Mutating a minibinder against an Aspergillus COQ10 START domain protein

Target, a coenzyme Q-binding protein COQ10 START domain-containing protein from Aspergillus: MTAPTPKSALSMMPTPNIPASEAVGHCQSVAIIDAPIQEVWDTLMDTSTWPLWNRFVPAVTIREQPGSEGGDLSPVIQAGTKMTYHVNMKPTTSSQPQGSQARNDTPLVVTEYDPPSDDKKSGRVVWILDAQAQGRIMSSLLAAERVHEFVEVDILDAQGQLRRGTEVRNWEAQNGVLAYVVRWMVGAQLEECFEVWLQDLKEYVEKKKTTRE

Starting binder, 63 residues: EDLIVSLRIEDGEYHFSIYYDENGRRRYDYYRFRDREEFIDFYRRFAREHRIDPEPFLRVLER

Predicted starting complex, target first:
Amino acid sequence: MTAPTPKSALSMMPTPNIPASEAVGHCQSVAIIDAPIQEVWDTLMDTSTWPLWNRFVPAVTIREQPGSEGGDLSPVIQAGTKMTYHVNMKPTTSSQPQGSQARNDTPLVVTEYDPPSDDKKSGRVVWILDAQAQGRIMSSLLAAERVHEFVEVDILDAQGQLRRGTEVRNWEAQNGVLAYVVRWMVGAQLEECFEVWLQDLKEYVEKKKTTRE
Amino acid sequence: EDLIVSLRIEDGEYHFSIYYDENGRRRYDYYRFRDREEFIDFYRRFAREHRIDPEPFLRVLER
């Protein structure tokens, strides 16, 4: 009897509009977070928390939200939110998620928004490059879709303690002729950034939980 | 050794993940089983090899 062969973490998972066979670039990360799924979701969706923990994207500008006709934009990501991430491509050269000068502004729009609830122990959010904000030329050259999935799991830690926690899976697929340039120039750096993203979220959420206790 | 494992049961499938650090990098191995007994046999072997008490996770299967 042979043991099953392990699969790589996300194994080039597709995004809604970029199947794995068409993806030029692909980045992924996963984390196990010892906290309730709603707290993990709420922390990620609340961009006002990001300067406190997020070395990869320390700041966000919310540009537009459906139903906010009076200009009262929320820092909380919602369905259809348009936002610009102020991306720090060198998150490991800073000891804290503050004031990085190595910024790349990335305009995004939320295309899927499926929060967890008391009855649903999973969540999903998808955002893509905002074609309107990028302009016609750039949007014809580069597409990117990023998925976060949140799932409640049973965890057995190194001390043998059984807990309920949250698995967060995060991946992005990229396509278009400029995706080859992105992959060639910054592919490994971007993979590191995706790992930092989830590790920073994990540490912040877990530390906040410990402080309340 | 800071080994963390997780289990999720969904649609009759067993999703088992192993999280560990290797050479300063966070590593992740994922297994999917469609048969309960195949998962149990695998997990008992895995637990023995890593000197983990298998009963906490086996009790999850009984819920």

The site combined a stretch of the target's β-sheet (V30, I32, V151 to D157, L162, E167 and R169) with its N-terminal loop and the helical glutamates E191 and E195. The binder's first strand paired with the sheet, its V5 and L7 making backbone hydrogen bonds to target L156 and D154, and its second helix lay alongside. Its second strand faced target V30 and I32, and its third ran along the N-terminal loop. All structures and binding effects described here were computed, and none was measured.

Mutations always refer to the binder. Each trial was compared with the baseline, the best design up to that point.

Trial 1. S6->H + Y43->V. Binder S6, in the first strand, rested against target V153, while Y43 in the first helix only grazed target L156. The pair was strongly disfavored by the calculation. The variant could not be placed reliably on the target. Histidine may have been too large for a position between the two residues that paired with the target's backbone, but the loss of the tyrosine could also have contributed.

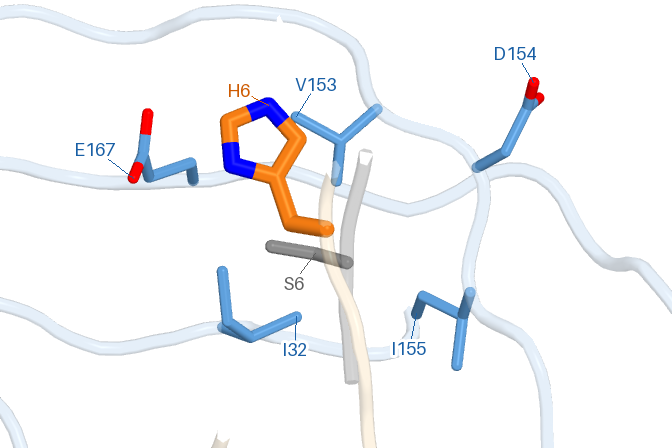
S6->H near target I32, V153, D154, I155 and E167, with the old side chain gray, the new one orange and the target's residues blue. Only one of the repeated predictions is pictured each time, with dashes for its possible hydrogen bonds; the text follows the consensus of the predictions, so the two can differ.

Trial 2. E1->R + S6->D. Binder E1 had no persistent contact with the target, and S6 lay against target V153. This variant underperformed in silico, and its binding mode was again uncertain. A carboxylate would plausibly sit poorly beside a valine and near the acidic target E167, although its effect was not separated from the charge reversal at the binder's terminus.

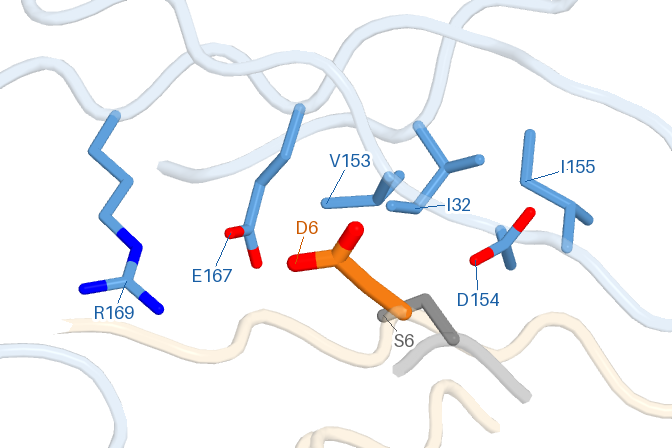
S6->D, overlaid on the earlier design's pose, with target I32, V153, D154, I155, E167 and R169.

Trial 3. Y30->G. Binder Y30, in the third strand, shared a backbone hydrogen bond with target K7. The mutation was predicted to be neutral, and the baseline stayed. Glycine lacked that bond and merely brushed target P6 and L10. Apparently neither the ring nor the bond was essential in this design.

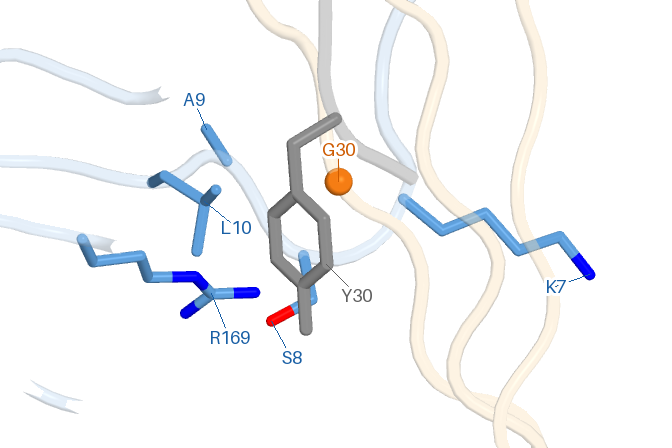
Y30->G beside target K7, S8, A9, L10 and R169.

Trial 4. V5->I + F57->L. Binder V5 met target L156 through both a backbone hydrogen bond and packing, and F57 in the second helix covered target D154, I155, L156 and L162. The calculation showed no clear preference, so neither mutation was kept. I5 preserved the valine's interactions, but L57 only just reached target L162. Binder P56 lost its contact with target L156, while binder R63 gained a salt bridge to target D154 and came near the like-charged R164. Gains and losses may have balanced, with both positions remaining hydrophobic.

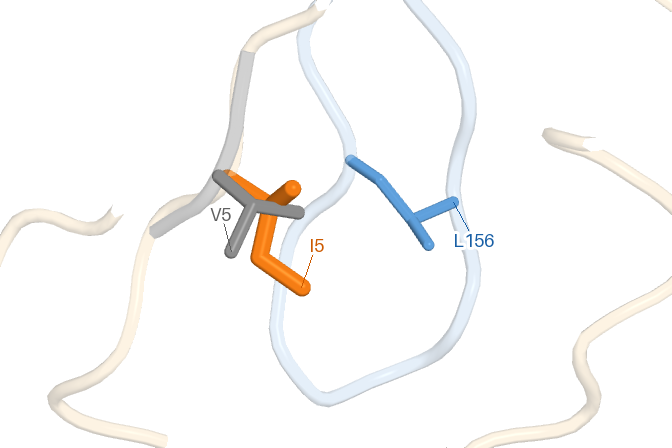
V5->I next to target L156.

Trial 5. P56->L + F57->Q. These neighbors in the binder's second helix both touched target L156 and L162, and F57 also reached D154 and I155. The predicted effect was strongly negative. No dependable model of the complex emerged. A polar amide is probably a poor partner for the two leucines, and replacing the proline may also have altered the helix.

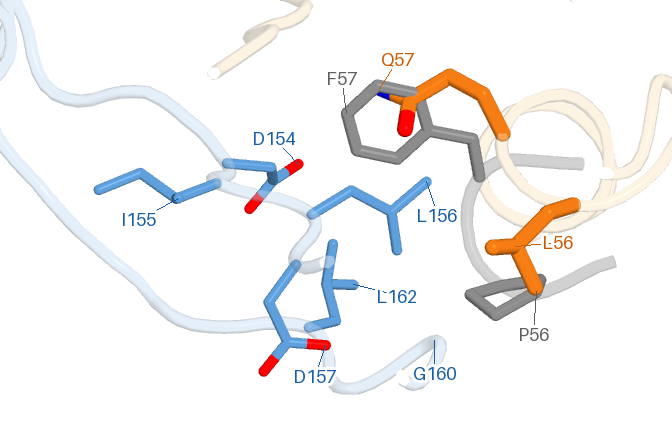
P56->L + F57->Q with target D154, I155, L156, D157, G160 and L162.

Trial 6. Y28->R. Binder Y28, in the third strand, leaned on target A9 and V30. The variant outperformed the starting design in silico by a wide margin and became the baseline. R28 kept the contact with target V30, extended along E167 and R169, and formed a salt bridge with E167. In addition, binder Y19 settled against target E167, R26 against V30, and R25 paired with E191. Arginine likely suited this mixed surface because its aliphatic stem could cover the valine while its charged tip reached the glutamate, outweighing any repulsion from R169.

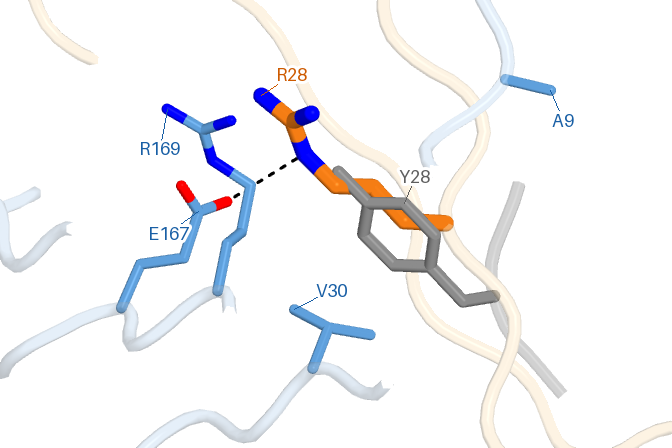
Y28->R among target A9, V30, E167 and R169.

Trial 7. R28->N. The newly installed arginine spanned target V30, E167 and R169 and was ion-paired with E167. Asparagine was computed to be highly unfavorable. It still touched target V30 and hydrogen bonded to R169, but no longer engaged E167. Binder R26 also left target V30, while R25 gained a salt bridge to E195. Relieving the like-charge approach to R169 thus seemed a poor exchange for the arginine's reach and its salt bridge.

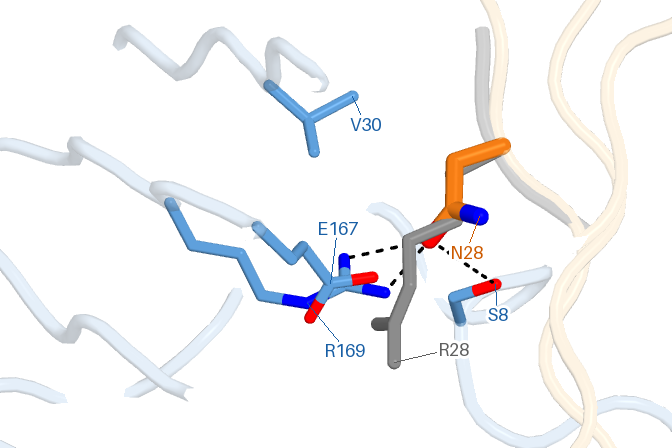
R28->N with target S8, V30, E167 and R169.

Trial 8. R27->K. Binder R27, in the third strand, made only glancing contact with target Q28 and V30. The predicted effect was negligible, and arginine was retained. Lysine similarly skimmed target V30, and binder Y30 picked up a contact with S8. A swap that preserved the charge at a peripheral position presumably had little to disturb.

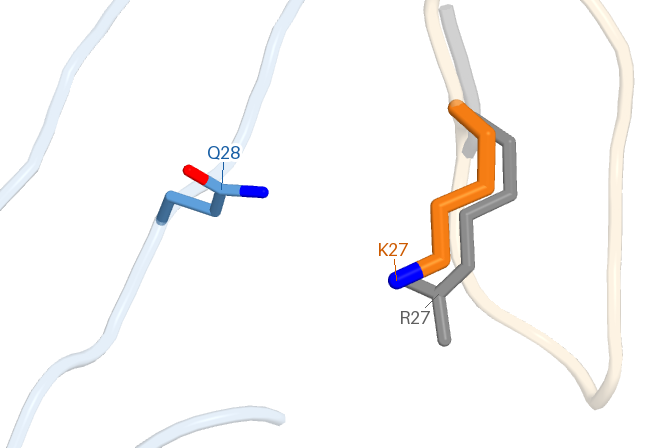
R27->K near target Q28.

Trial 9. S17->K + D29->F. Binder S17, in the second strand, lay just within reach of target E167, and D29 in the third strand sat against target P6. Together the mutations were predicted to be severely deleterious. The variant's position on the target was unresolved, so no contacts explained the result. Lysine near a glutamate and phenylalanine near a proline both look reasonable, but either larger side chain could have crowded the interface.

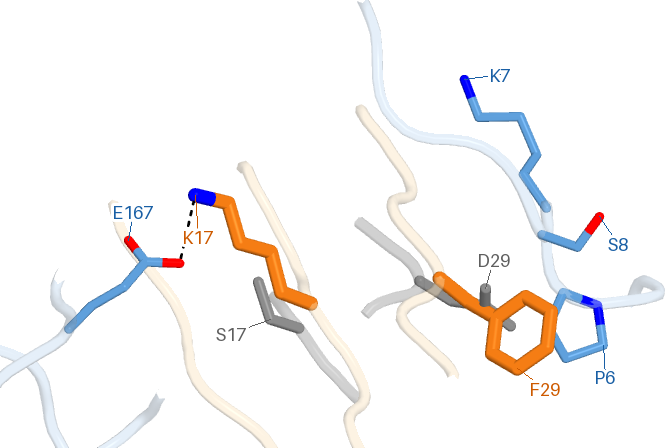
S17->K + D29->F with target P6, K7, S8 and E167.

Trial 10. Y31->F. Binder Y31, in the third strand, lay across target P4, T5 and P6. Removing its hydroxyl was computed to be neutral, and the mutation was not adopted. F31 retained only the P6 contact, and binder Y30 no longer packed against target K7. An aromatic ring against the proline appeared to be enough.

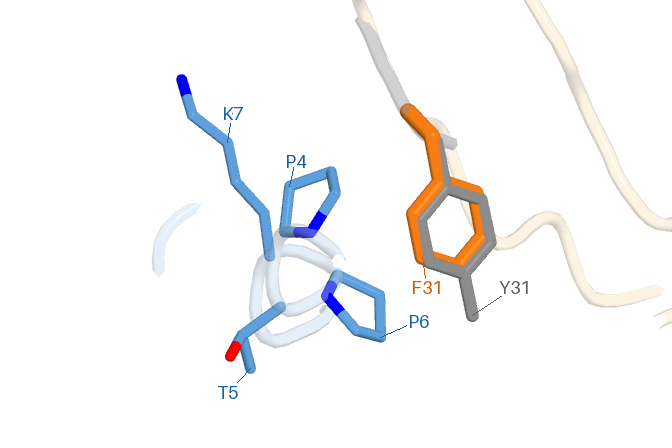
Y31->F along target P4, T5, P6 and K7.

Trial 11. V5->Y + R8->G. Both mutations fell in the binder's first strand, where V5 touched and hydrogen bonded to target L156, and R8 lay over V151 and V153. The combination was disfavored by the calculation. Y5 kept the backbone bond without the packing, and G8 scarcely reached target E152 and V153. Binder Y19 lost target V30, while E10 gained contact with V151 and a salt bridge to R169, close to the like-charged E167. Reduced hydrophobic packing along the strand was a likely cause, perhaps compounded by glycine's flexibility.

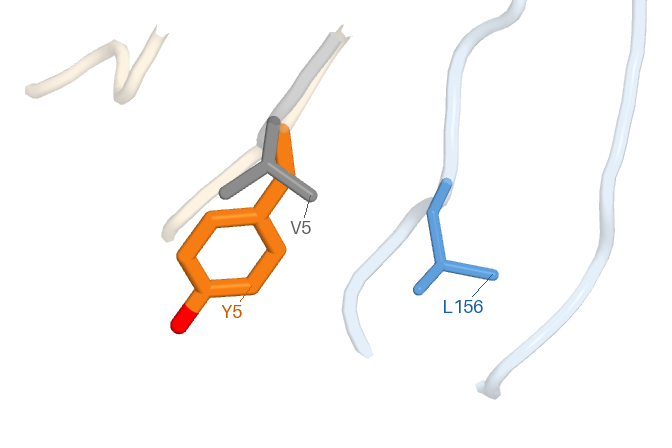
V5->Y beside target L156.

Trial 12. R28->Y + Y30->R. Binder R28 held the salt bridge to target E167, and Y30 lay against target K7 and bonded to its backbone. Exchanging the two residues made the design underperform badly in silico. Y28 touched target A9, L10, V30 and R169 and hydrogen bonded to the A9 backbone. R30 contacted A9 and took over the salt bridge to E167, again near R169, but the K7 interactions were gone. The bridge alone was evidently insufficient, suggesting that the position supplying the arginine mattered.

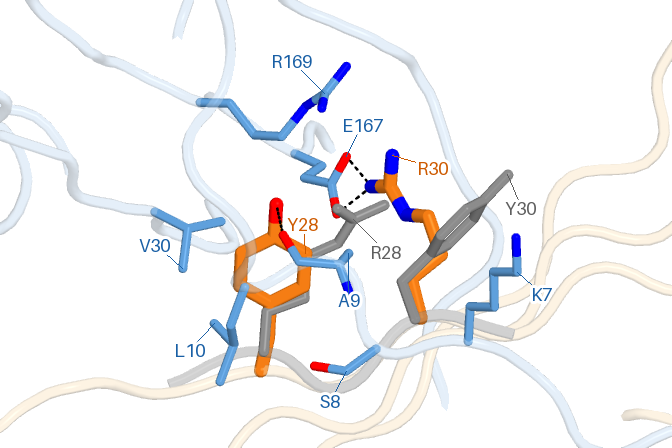
R28->Y + Y30->R with target K7, S8, A9, L10, V30, E167 and R169.

Trial 13. D2->W + F42->D. Binder D2, in the opening loop, touched target A158, and F42 in the first helix rested on target P4. The pair was computed to be very unfavorable. W2 found no stable partner, and D42 hardly met target A3 and P4. Binder L3 gained a backbone hydrogen bond to target A158, but R8, R25 and R26 lost packing against V153, E195 and V30, respectively. A charge in place of the ring probably suited the nonpolar loop poorly and may have unsettled the binder's core, though the tryptophan's share was unknown.

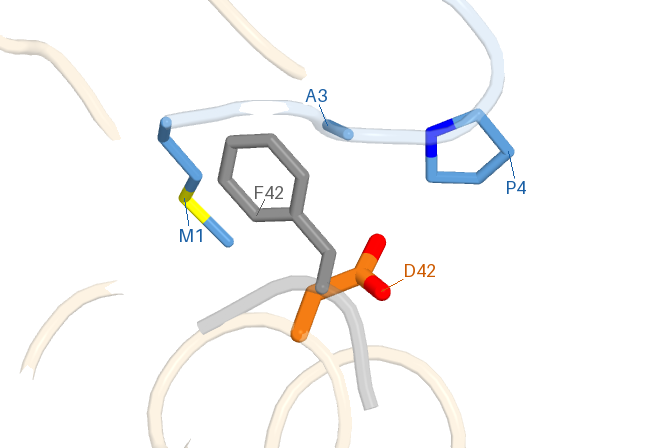
F42->D near target M1, A3 and P4.

Trial 14. F57->A. The binder's phenylalanine spanned target D154, I155, L156 and L162. Truncating it was predicted to be deleterious. A57 kept the L162 contact and made a backbone hydrogen bond to target G160, while binder I4, Y43 and P56 gained contacts with I32, L156 and Q161, respectively. However, binder R28 no longer packed against target V30, E167 or R169. Hydrophobic bulk at position 57 may therefore have helped seat the whole binder, consistent with leucine being tolerated in trial 4.

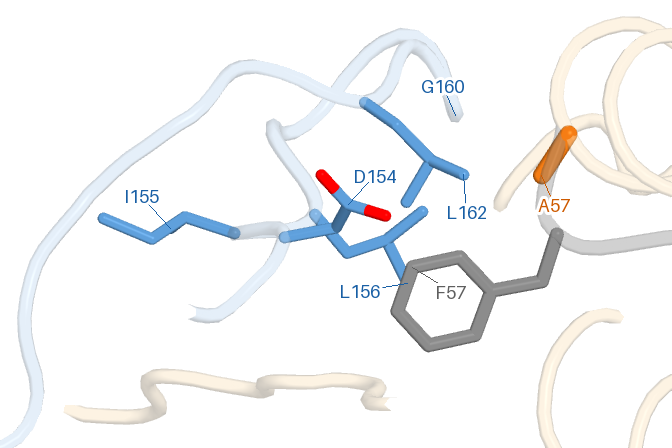
F57->A with target D154, I155, L156, G160 and L162.

Trial 15. L3->A + R45->Q. Binder L3, in the opening loop, lightly touched target L156, D157 and A158, and R45 in the first helix lay against target M1. The variant performed on a par with the baseline in silico and was set aside. A3 now contacted target I32 and I155, while Q45 only brushed M1. Binder E1 gained a hydrogen bond to target R163, and I4 a backbone bond to L156 and contact with A158. Meanwhile, binder R8 and Y19 lost target V153 and V30, and Y30 lost its bond to K7. The interface seemed to have rearranged without net benefit.

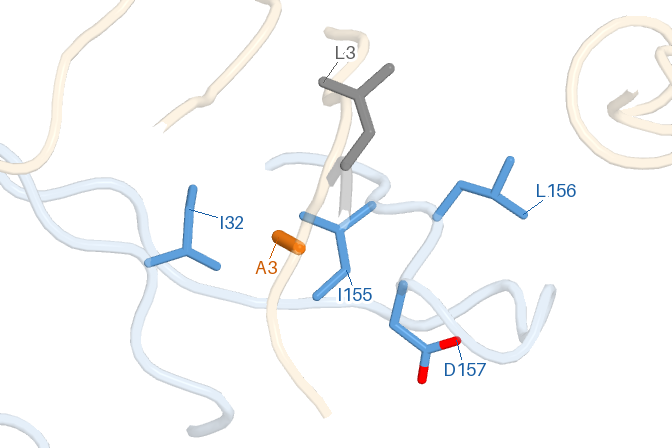
L3->A, with the old binder overlaid on the new pose, beside target I32, I155, L156 and D157.

Trial 16. D41->R + F42->W. In the binder's first helix, D41 had no lasting target contact and F42 sat against target P4. The predicted effect was positive, and both mutations joined R28 in the baseline. R41 also stayed clear of the target, whereas W42 covered A3 as well as P4. The broader ring plausibly matched this nonpolar stretch better, fitting the poor result with aspartate in trial 13. An indirect contribution from R41 could not be excluded.

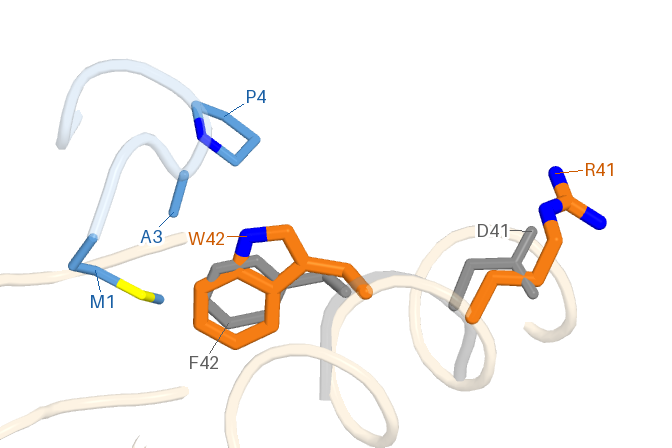
D41->R + F42->W with target M1, A3 and P4.

Trial 17. S6->I. Binder S6 still lay against target V153. Isoleucine was heavily disfavored by the calculation, and no credible bound arrangement was obtained. This single mutation showed that a hydrophobic partner for the valine was not automatically useful. Since the variants carrying histidine and aspartate had also fared poorly, limited space was the simplest common explanation.

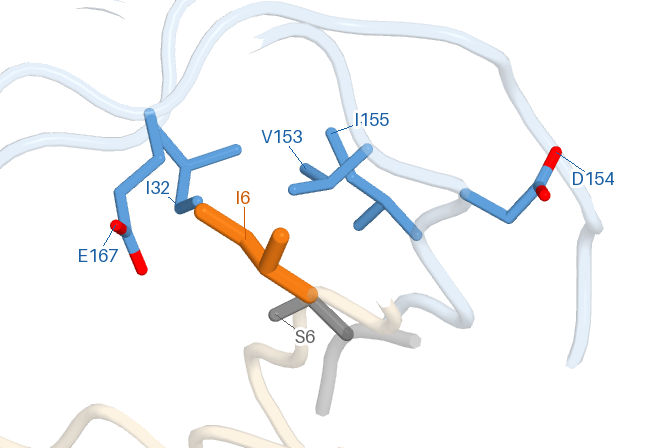
S6->I, overlaid on the earlier design's pose, with target I32, V153, D154, I155 and E167.

Trial 18. I4->T + Y19->F. Binder I4, in the first strand, skirted target I155 through A158. Y19, in the second, lay against target V30, I32 and E167 and hydrogen bonded to E167. The pair was computed to be unfavorable. T4 made the same faint contacts, and binder L3 gained a backbone hydrogen bond to target A158. F19 kept the tyrosine's packing but could not make its hydrogen bond. That loss was the most evident explanation, although Y19->F was not tested alone.

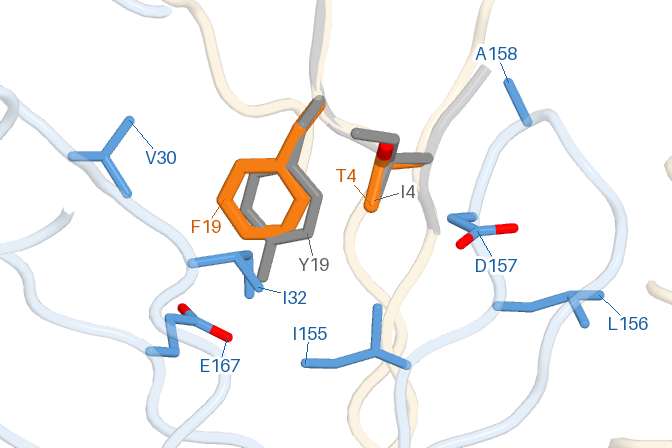
I4->T + Y19->F with target V30, I32, I155, L156, D157, A158 and E167.

The best design overall was the baseline from trial 16, carrying Y28->R + D41->R + F42->W. It far outperformed the starting binder in silico, and its interface was modelled with confidence.

Final binder: EDLIVSLRIEDGEYHFSIYYDENGRRRRDYYRFRDREEFIRWYRRFAREHRIDPEPFLRVLER

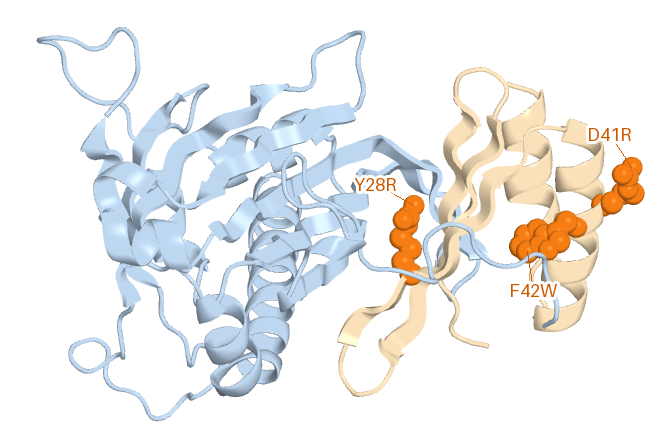
The final complex, with the target pale blue, the binder pale orange and the side chains that differ from the start as orange spheres.

For this target, the predictions favored a binder whose first strand paired with target D154 and L156, with a compact hydrophobic residue at binder position 5, a small serine at 6 and probably a long side chain at 8 over the target's valines. The clearest preference was for arginine at 28, crossing target V30 to reach E167, likely supported by tyrosine at 19 hydrogen bonding to the same glutamate. Target L156 and L162 were best matched by a sizeable hydrophobic residue at binder position 57, and the target's N-terminal loop by aromatic rings at 31 and 42, with tryptophan at 42 in the best design.

The calculations argued against enlarging binder position 6, shortening 28 or moving its arginine to 30, and trimming 57 to alanine. On the less certain evidence of paired mutations, they also disfavored glutamine at 57, aspartate at 42, tyrosine at 5 with glycine at 8, and bulky replacements at 17 and 29.